Interviewer: The target is a Fur family ferric uptake regulator from Dictyoglomus, and the binder is a 64-residue minibinder.

Target sequence: MSLKESLKERGIRLSKPRLMVLEFFENNPSGHFSINEIYENLKKQSKNISFTSVYRTCKLLERLGYIKAITFEERHVHYESNSKPHLHIQCIYCGKREEREFKNWNEILKILPVDEKEYLITSCNINILGVCKECKEKINKKEE

Starting binder: QNPADELAMRNLMLMMREAAEGKAEGVSLEEQYEDALDFIREHFPDPAVKEQAFRRAREFFRSQ

The two are predicted to dock like this:
């Protein structure tokens, strides 16, 4: 089911500002952006878009789980898409973090113990904790 | 002079200018005031600047 169809089924009207912000995130699935960055990009495409409408749309999408807010050290609020499932991997020893995307999201959905008749799935994030190769080698050497 | 407070104030001023110009089609002034208050709560890390922002927003929207 497409994101547009998902929003329509929830009774959410797809106004021009809403479509523009959705399209922005579809075209930038791996990025994170401040409201200003989103607004400035969309203003180049349509002079009639307002900052207020971009802000309201971001808040709506965040509330529905399609994007999420991220706060950086400077306390700037940024948004990133929740529409593509991500796998996050972190080494518990050195703290190295990696992020990967699923190639076959629809296949992953089929194996999850979630009844799609009871829940409209809007996002999925998987966090894996492990030991990277470099740390694994260091641990093995110390035990010897 | 926190850069986050400076950026937030510029954005708040833009929201208020849009309210005065009627640019947010289909959004009432009451809704735009509530948007401004929510924005201030979330985007101003310095409490003194946040309080100033609340006062400016309240004064502005009362005059509209």
């Amino acid at each position: 089911m497409s994101l547009k169809e998902s929003l329509k089924e929830r009774g959410i009207r797809l106004s021009k500002p809403r479509l523009m912000v959705l399209e922005f995130f579809e075209n930038n699935p791996s990025g994170h952006f401040s409201i200003n960055e989103i607004y400035e990009n969309l203003k180049k495409q349509s002079k009639n878009i307002s900052f207020t409408s971009v802000y309201r749309t971001c808040k709506l999408l965040e509330r529905l789980g399609y994007i999420k807010a991220i706060t950086f050290e400077e306390r700037h609020v940024h948004y990133e898409s929740n529409s593509k499932p991500h796998l996050h991997i972190q080494c518990i020893y050195c703290g190295k973090r990696e992020e990967r995307e699923f190639k076959n999201w629809n296949e992953i959905l089929k194996i999850l113990p979630v009844d799609e008749k009871e829940y409209l799935i809007t996002s999925c994030n998987i966090n894996i904790l492990g030991v990277c190769k470099e740390c694994k080698e260091k641990i093995n050497k110390k035990e010897e | 002079q926190n850069p986050a407070d400076e950026l937030a104030m510029r954005n708040l001023m833009l929201m208020m200018r849009e309210a005065a110009e009627g640019k947010a089609e289909g959004v009432s002034l009451e809704e735009q005031y509530e948007d401004a208050l929510d924005f201030i709560r979330e985007h101003f890390p310095d409490p003194a600047v946040k309080e100033q922002a609340f006062r400016r927003a309240r004064e502005f929207f009362r005059s509209q």

Where do they meet?

Designer: Mostly on the target's helices, around Asn36, Tyr39, Phe51, Thr52, Tyr55, Arg56 and Lys59, with a strand bearing His76 and Val77 alongside. The binder faces this site with its first two helices and the loop between them. All structures and outcomes here are computed predictions, not measurements.

Interviewer: Each candidate builds on the best so far, the working design. Is D35E harmful or helpful to the complex?

Designer: Neither; the prediction is roughly neutral. In the binder's second helix, glutamate keeps aspartate's salt bridge to target Arg56. Binder Glu31 loses its own bridge to that arginine, and binder Ala24 leaves target Thr52. Asp35 stays.

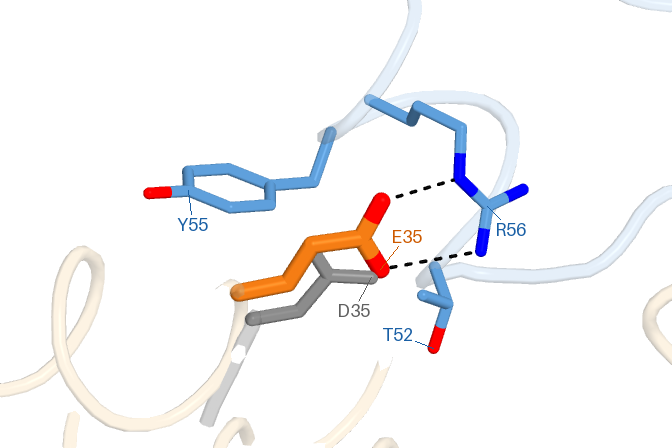
D35E beside target Thr52, Tyr55 and Arg56, with the old side chain gray, the new one orange and target residues blue. In every panel, a dashed line is a polar contact in that particular model; the description keeps to bonds found in a majority of the models.

Interviewer: Is N11L harmful or helpful?

Designer: Helpful, by the prediction, so it joins the working design. This first-helix position gives up a hydrogen bond to target Asn36, but leucine rests against both Asn36 and Phe51, and probably suits the aromatic ring better. Binder Ala4 and Phe39 also gain contact with target His76 and Phe51, respectively, and binder Glu42 hydrogen-bonds to target Tyr55.

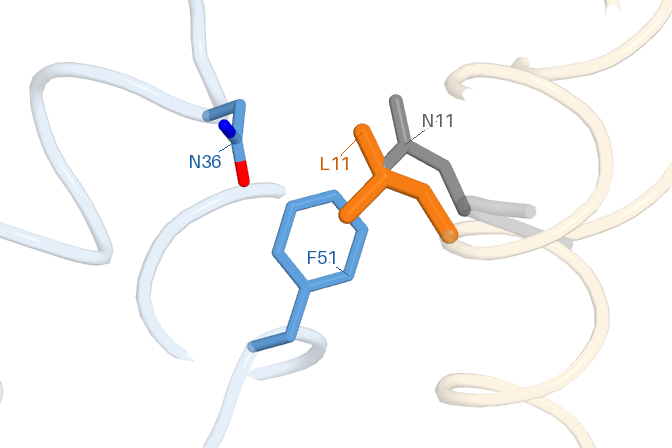
N11L beside target Asn36 and Phe51.

Interviewer: L7E, A24V and E59R: keep or toss?

Designer: Keep; predicted binding improves. Binder position 7 still touches target Asn36, loop position 24 still meets target Thr52, and position 59, in the third helix, has no lasting contact either way. The new hydrogen bond to target Tyr55 disappears. These contacts don't explain the gain, and no single change can claim it.

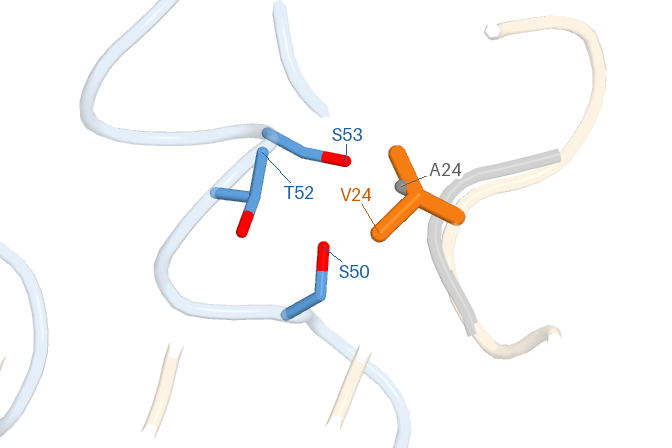
A24V near target Ser50, Thr52 and Ser53.

Interviewer: In what direction, if any, would A4V with E42V move binding?

Designer: Upward in the model, so both carry forward. Binder position 4 stays against target His76. In the second helix, Glu42 pairs with target Lys59 but lies near the like-charged target Glu62; valine instead contacts target Val77. Neighbouring binder His43 gains contact with target Tyr55 and Tyr79, hydrogen-bonding to the latter, while binder Phe39 loses a backbone hydrogen bond to Tyr55. Less repulsion and more nonpolar contact may help, though neither change is isolated.

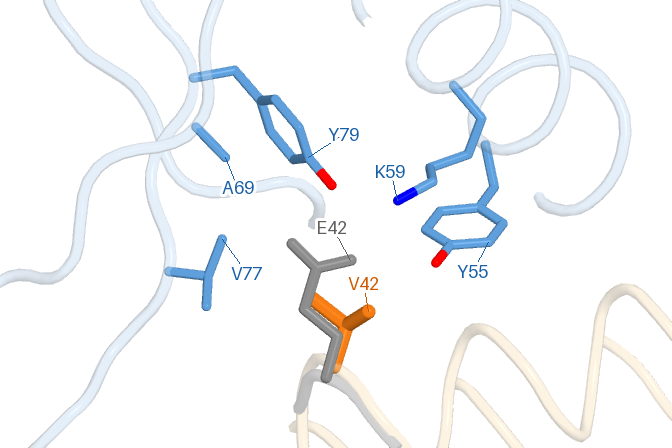
E42V among target Tyr55, Lys59, Val77 and Tyr79.

Interviewer: Are R10K, E18R and D38H an upgrade over the working design?

Designer: No, a large predicted downgrade, with no reliable placement of the binder. In the working design, Arg10 hydrogen-bonds to target Asn36, Glu18 to the target backbone at Phe51 and Thr52, and Asp38 to target Tyr55 while also pairing with Lys59. Carboxylates suit backbone NH groups and lysines, so removing both acids is a plausible cause.

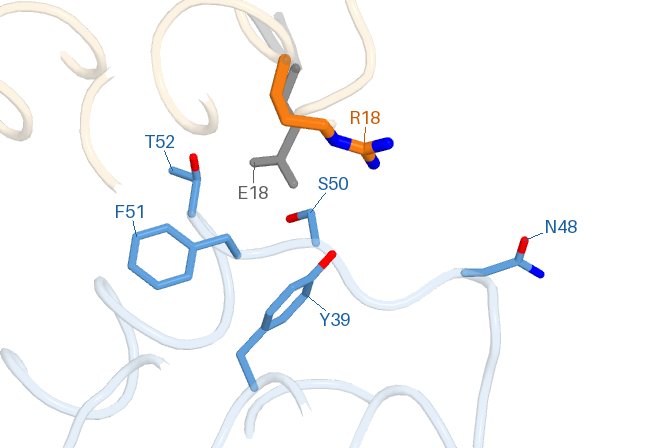
E18R near target Tyr39, Ser50, Phe51 and Thr52.

Interviewer: Is binding lower or higher after D35A and V42L?

Designer: Neither; it is predicted to be essentially the same, so neither is adopted. Alanine still touches target Arg56 but cannot form the salt bridge, suggesting that bridge is dispensable. Leucine only grazes target Val77, where valine sits against it. Binder Asp38 loses its bridge to target Lys59 but settles against Tyr55, so losses and gains may offset.

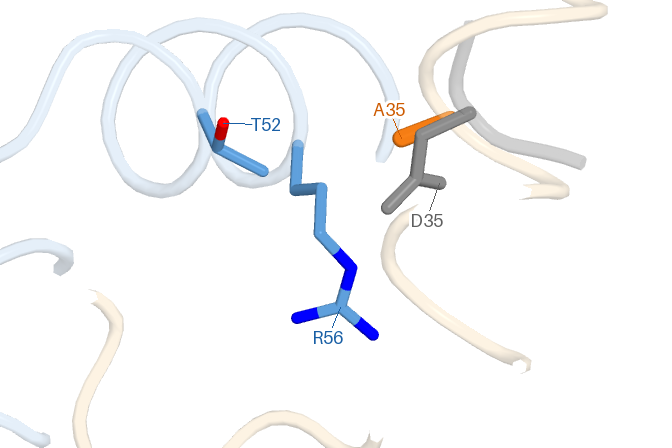
D35A beside target Thr52 and Arg56.

Interviewer: Are L11Q, V27K and D38E harmful or helpful to the complex?

Designer: Very harmful, as modelled. Glutamine puts a polar group against target Phe51 and loses contact with Asn36. Lysine in the binder's loop brings positive charge near target Arg56, which loses its bridge to binder Glu31. Glu38 still pairs with target Lys59 but lacks the hydrogen bond to Tyr55. Any of these could contribute.

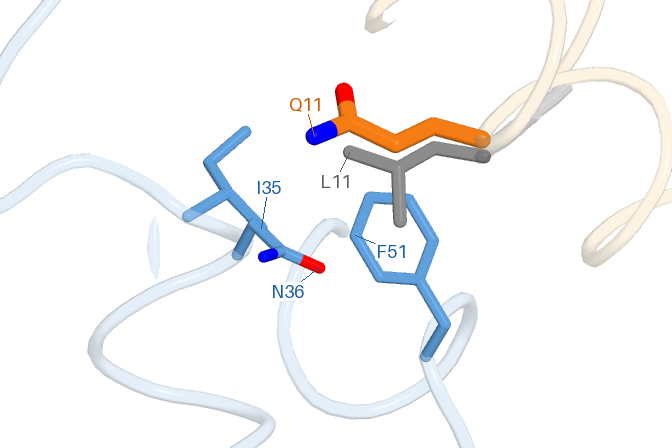
L11Q beside target Ile35, Asn36 and Phe51.

Interviewer: Are E7D, F39K and P45Y harmful or helpful?

Designer: Strongly harmful, apparently, and the prediction finds no convincing arrangement. Before the changes, binder Glu7 hydrogen-bonds to target His76, Phe39 lies against target Phe51 and Tyr55, and Pro45 touches target Arg75. Placing a charge between aromatic rings looks costly, but its share is unknown.

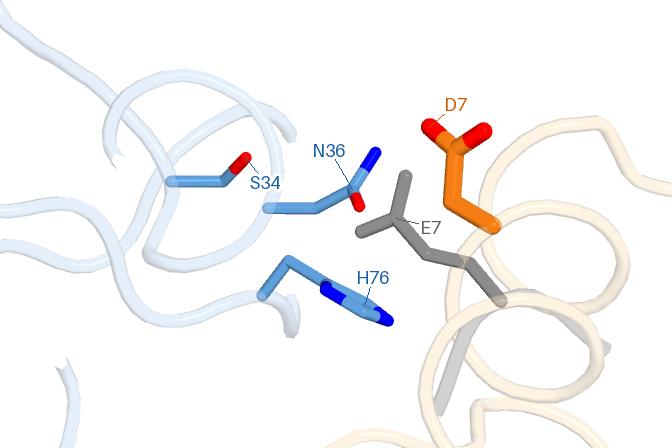
E7D near target Ser34, Asn36 and His76.

Interviewer: R10S, L11F and L14E: keep or toss?

Designer: Toss; predicted binding worsens. All lie in the first helix. Serine loses arginine's hydrogen bond to target Asn36. Phenylalanine keeps leucine's partners and adds target Tyr39, but glutamate at 14 only skims target Tyr39 and Phe51. Binder His43 also leaves target Tyr79. The lost nonpolar contact may outweigh whatever the ring adds.

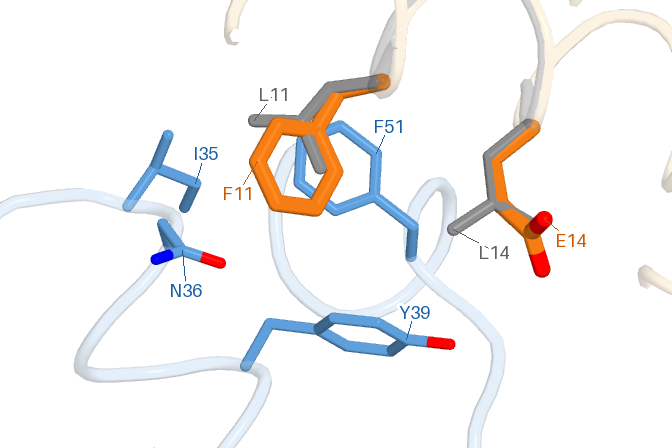
L11F and L14E beside target Asn36, Tyr39 and Phe51.

Interviewer: Which way, if any, would R10N move binding?

Designer: It stays put in the prediction, and Arg10 remains. The shorter asparagine makes no stable target contact, so arginine's hydrogen bond to target Asn36 seems to add little. That casts suspicion on the other changes in the previous candidate.

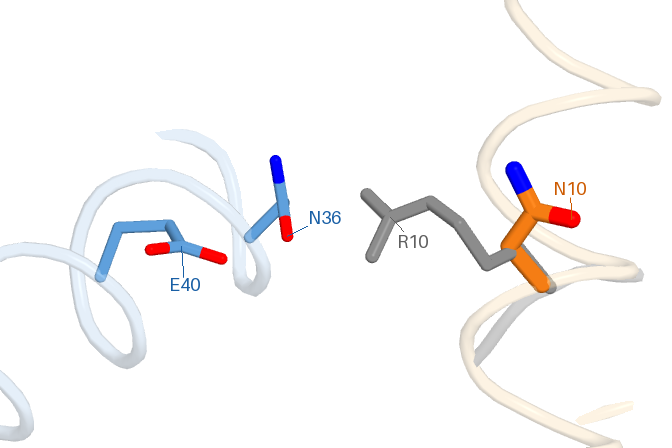
R10N near target Asn36 and Glu40.

Interviewer: Is H43M an upgrade over the working design?

Designer: No, it's a steep predicted downgrade. Binder His43, in the second helix, nestles among target Ile35, Tyr55, Val77 and Tyr79, hydrogen-bonding to Tyr79. With methionine the binder sits differently, and this residue meets target Lys59, Leu60 and Arg63. A flexible thioether probably cannot replace a flat ring with hydrogen-bonding nitrogens.

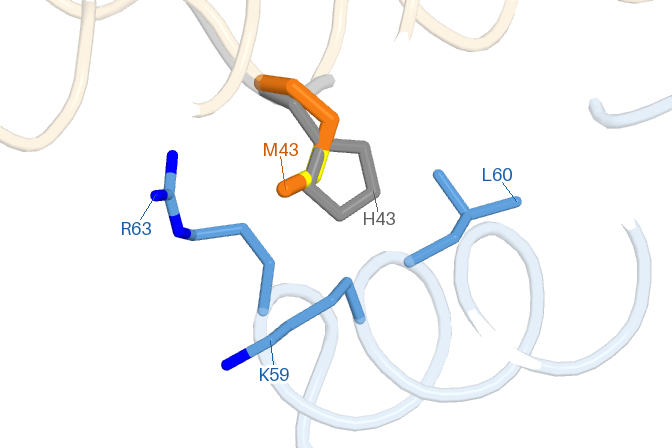
H43M near target Lys59, Leu60 and Arg63, with the old binder laid onto the new pose.

Interviewer: Is binding lower or higher after V27A with H43M?

Designer: Much lower, as computed. The binder again shifts, with methionine against the same target residues, and alanine lacks valine's contact with target Arg56. Since H43M alone gives a large drop, this says little about V27A.

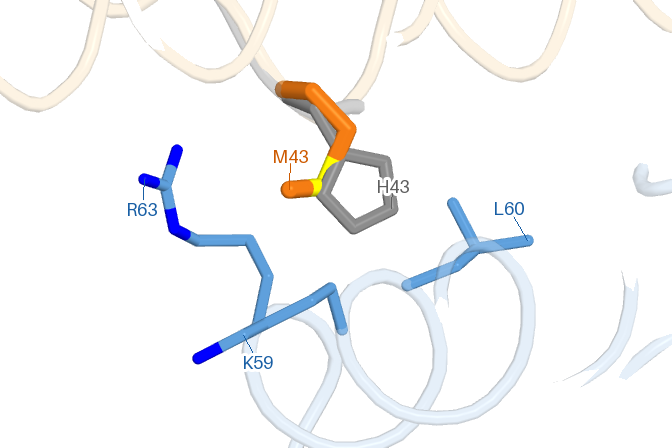
H43M in this candidate beside target Lys59, Leu60 and Arg63, with the old binder laid onto the new pose.

Interviewer: Is P45K harmful or helpful to the complex?

Designer: Neither; it is modelled as roughly neutral. Proline, in the loop after the second helix, touches target Arg75, whereas lysine hydrogen-bonds to the target backbone at Phe72 and Arg75. Those bonds may only repay the cost of ordering a flexible side chain. Pro45 stays.

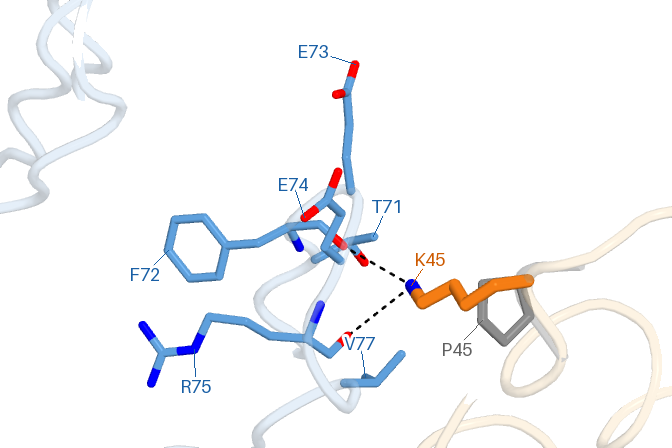
P45K near target Phe72, Glu73, Glu74 and Arg75.

Interviewer: Are R10K, E18T and D38I harmful or helpful?

Designer: Harmful, going by the prediction. Lysine loses the bond to target Asn36, threonine scarcely reaches target Ser50 and Thr52, and isoleucine only brushes target Tyr55 and Lys59. Given the neutral R10N, losing the polar contacts of binder Glu18 and Asp38 is the likelier cause.

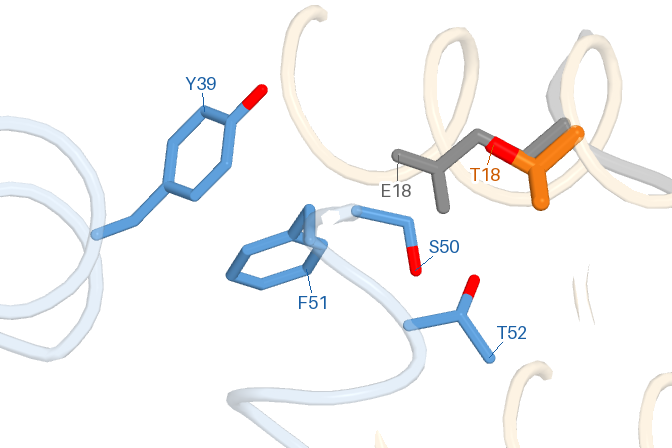
E18T near target Tyr39, Ser50, Phe51 and Thr52.

Interviewer: E18Y: keep or toss?

Designer: Toss; binding is expected to worsen. Tyrosine still lies against target Ser50 and Phe51 and adds a hydrogen bond to Tyr39. But it loses glutamate's bonds to the target's Thr52 side chain and the backbone of Phe51 and Thr52. This lone change suggests that the carboxylate's network matters.

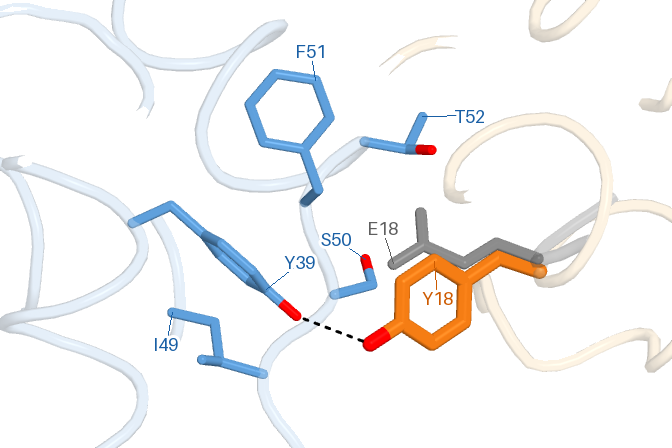
E18Y beside target Tyr39, Ser50, Phe51 and Thr52.

Interviewer: In what direction, if any, would M15Q with D35E move binding?

Designer: Sharply downward in the model, with no trustworthy bound position. In the working design, Met15 rests on target Phe51 and Asp35 pairs with target Arg56. D35E alone is neutral in the starting design, so suspicion falls on the polar glutamine, although the background differs.

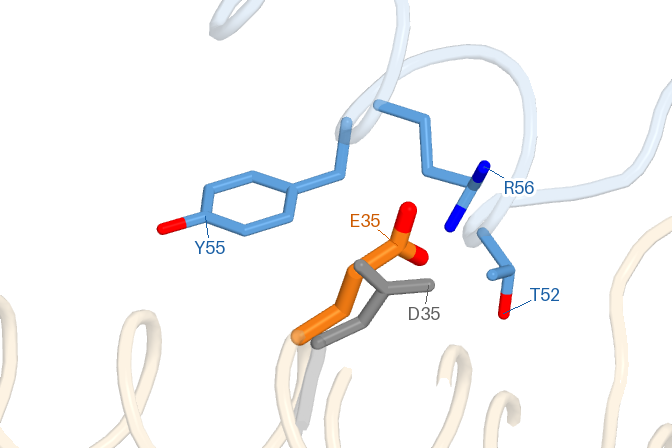
D35E near target Thr52, Tyr55 and Arg56, with the candidate laid onto the working design's pose.

Interviewer: Are M15R, V27A and P45L an upgrade over the working design?

Designer: No, a large predicted downgrade, and the binder's placement is too uncertain to read contacts. The original residues touch target Phe51, Arg56 and Arg75, respectively. Replacing nonpolar Met15 with a charged residue may be the problem, but the other changes could share the blame.

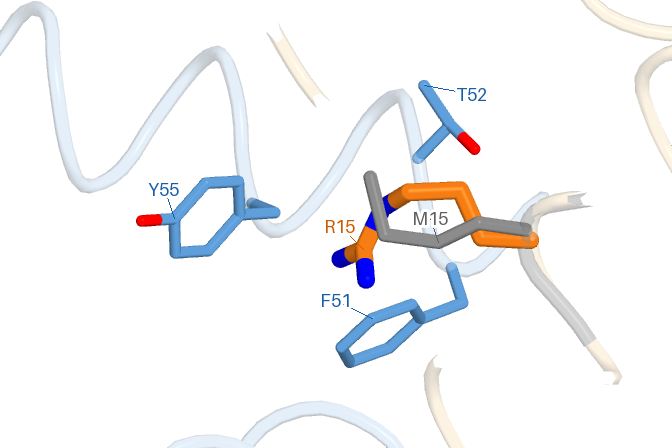
M15R near target Phe51, Thr52 and Tyr55, with the candidate laid onto the working design's pose.

Interviewer: Which design comes out best overall?

Designer: The one carrying A4V, L7E, N11L, A24V, E42V and E59R. It is predicted to bind far better than the start, with a confidently modelled interface.

Final binder: QNPVDEEAMRLLMLMMREAAEGKVEGVSLEEQYEDALDFIRVHFPDPAVKEQAFRRARRFFRSQ

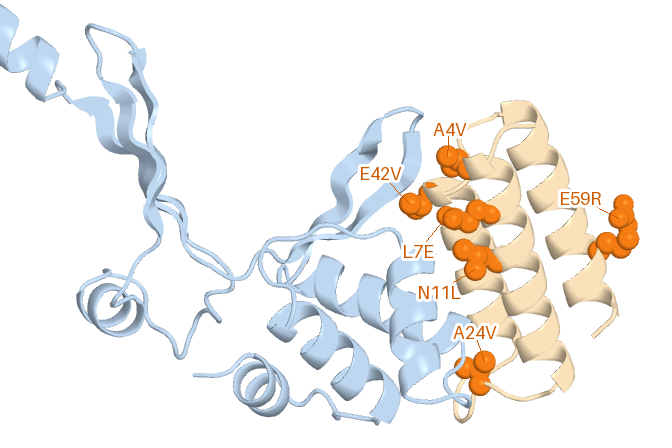
The final complex, with the target pale blue, the binder pale orange and side chains that differ from the start as orange spheres.

Interviewer: So what does this target want from a binder?

Designer: The predictions favor nonpolar cover for target Phe51 and its aromatic neighbours, supplied by binder Leu11, Leu14, Met15 and Phe39. Of these, only leucine at 11 has its benefit isolated. They also favor two specific polar residues on the binder: glutamate at 18, bonding to the target backbone at Phe51 and Thr52, and histidine at 43, fitted against target Tyr55, Val77 and Tyr79.

Around that core, the favored binder has valines at 4, 24, 27 and 42 and acids facing target Arg56 and Lys59, though their individual worth is less certain. Binder positions 10, 35 and 45 tolerate some substitution, even where a hydrogen bond or salt bridge is lost.

The predictions argue against replacing binder Glu18 or His43. More tentatively, since those changes come in groups, they disfavor polar or charged residues in the nonpolar patch, and positive charge beside target Arg56.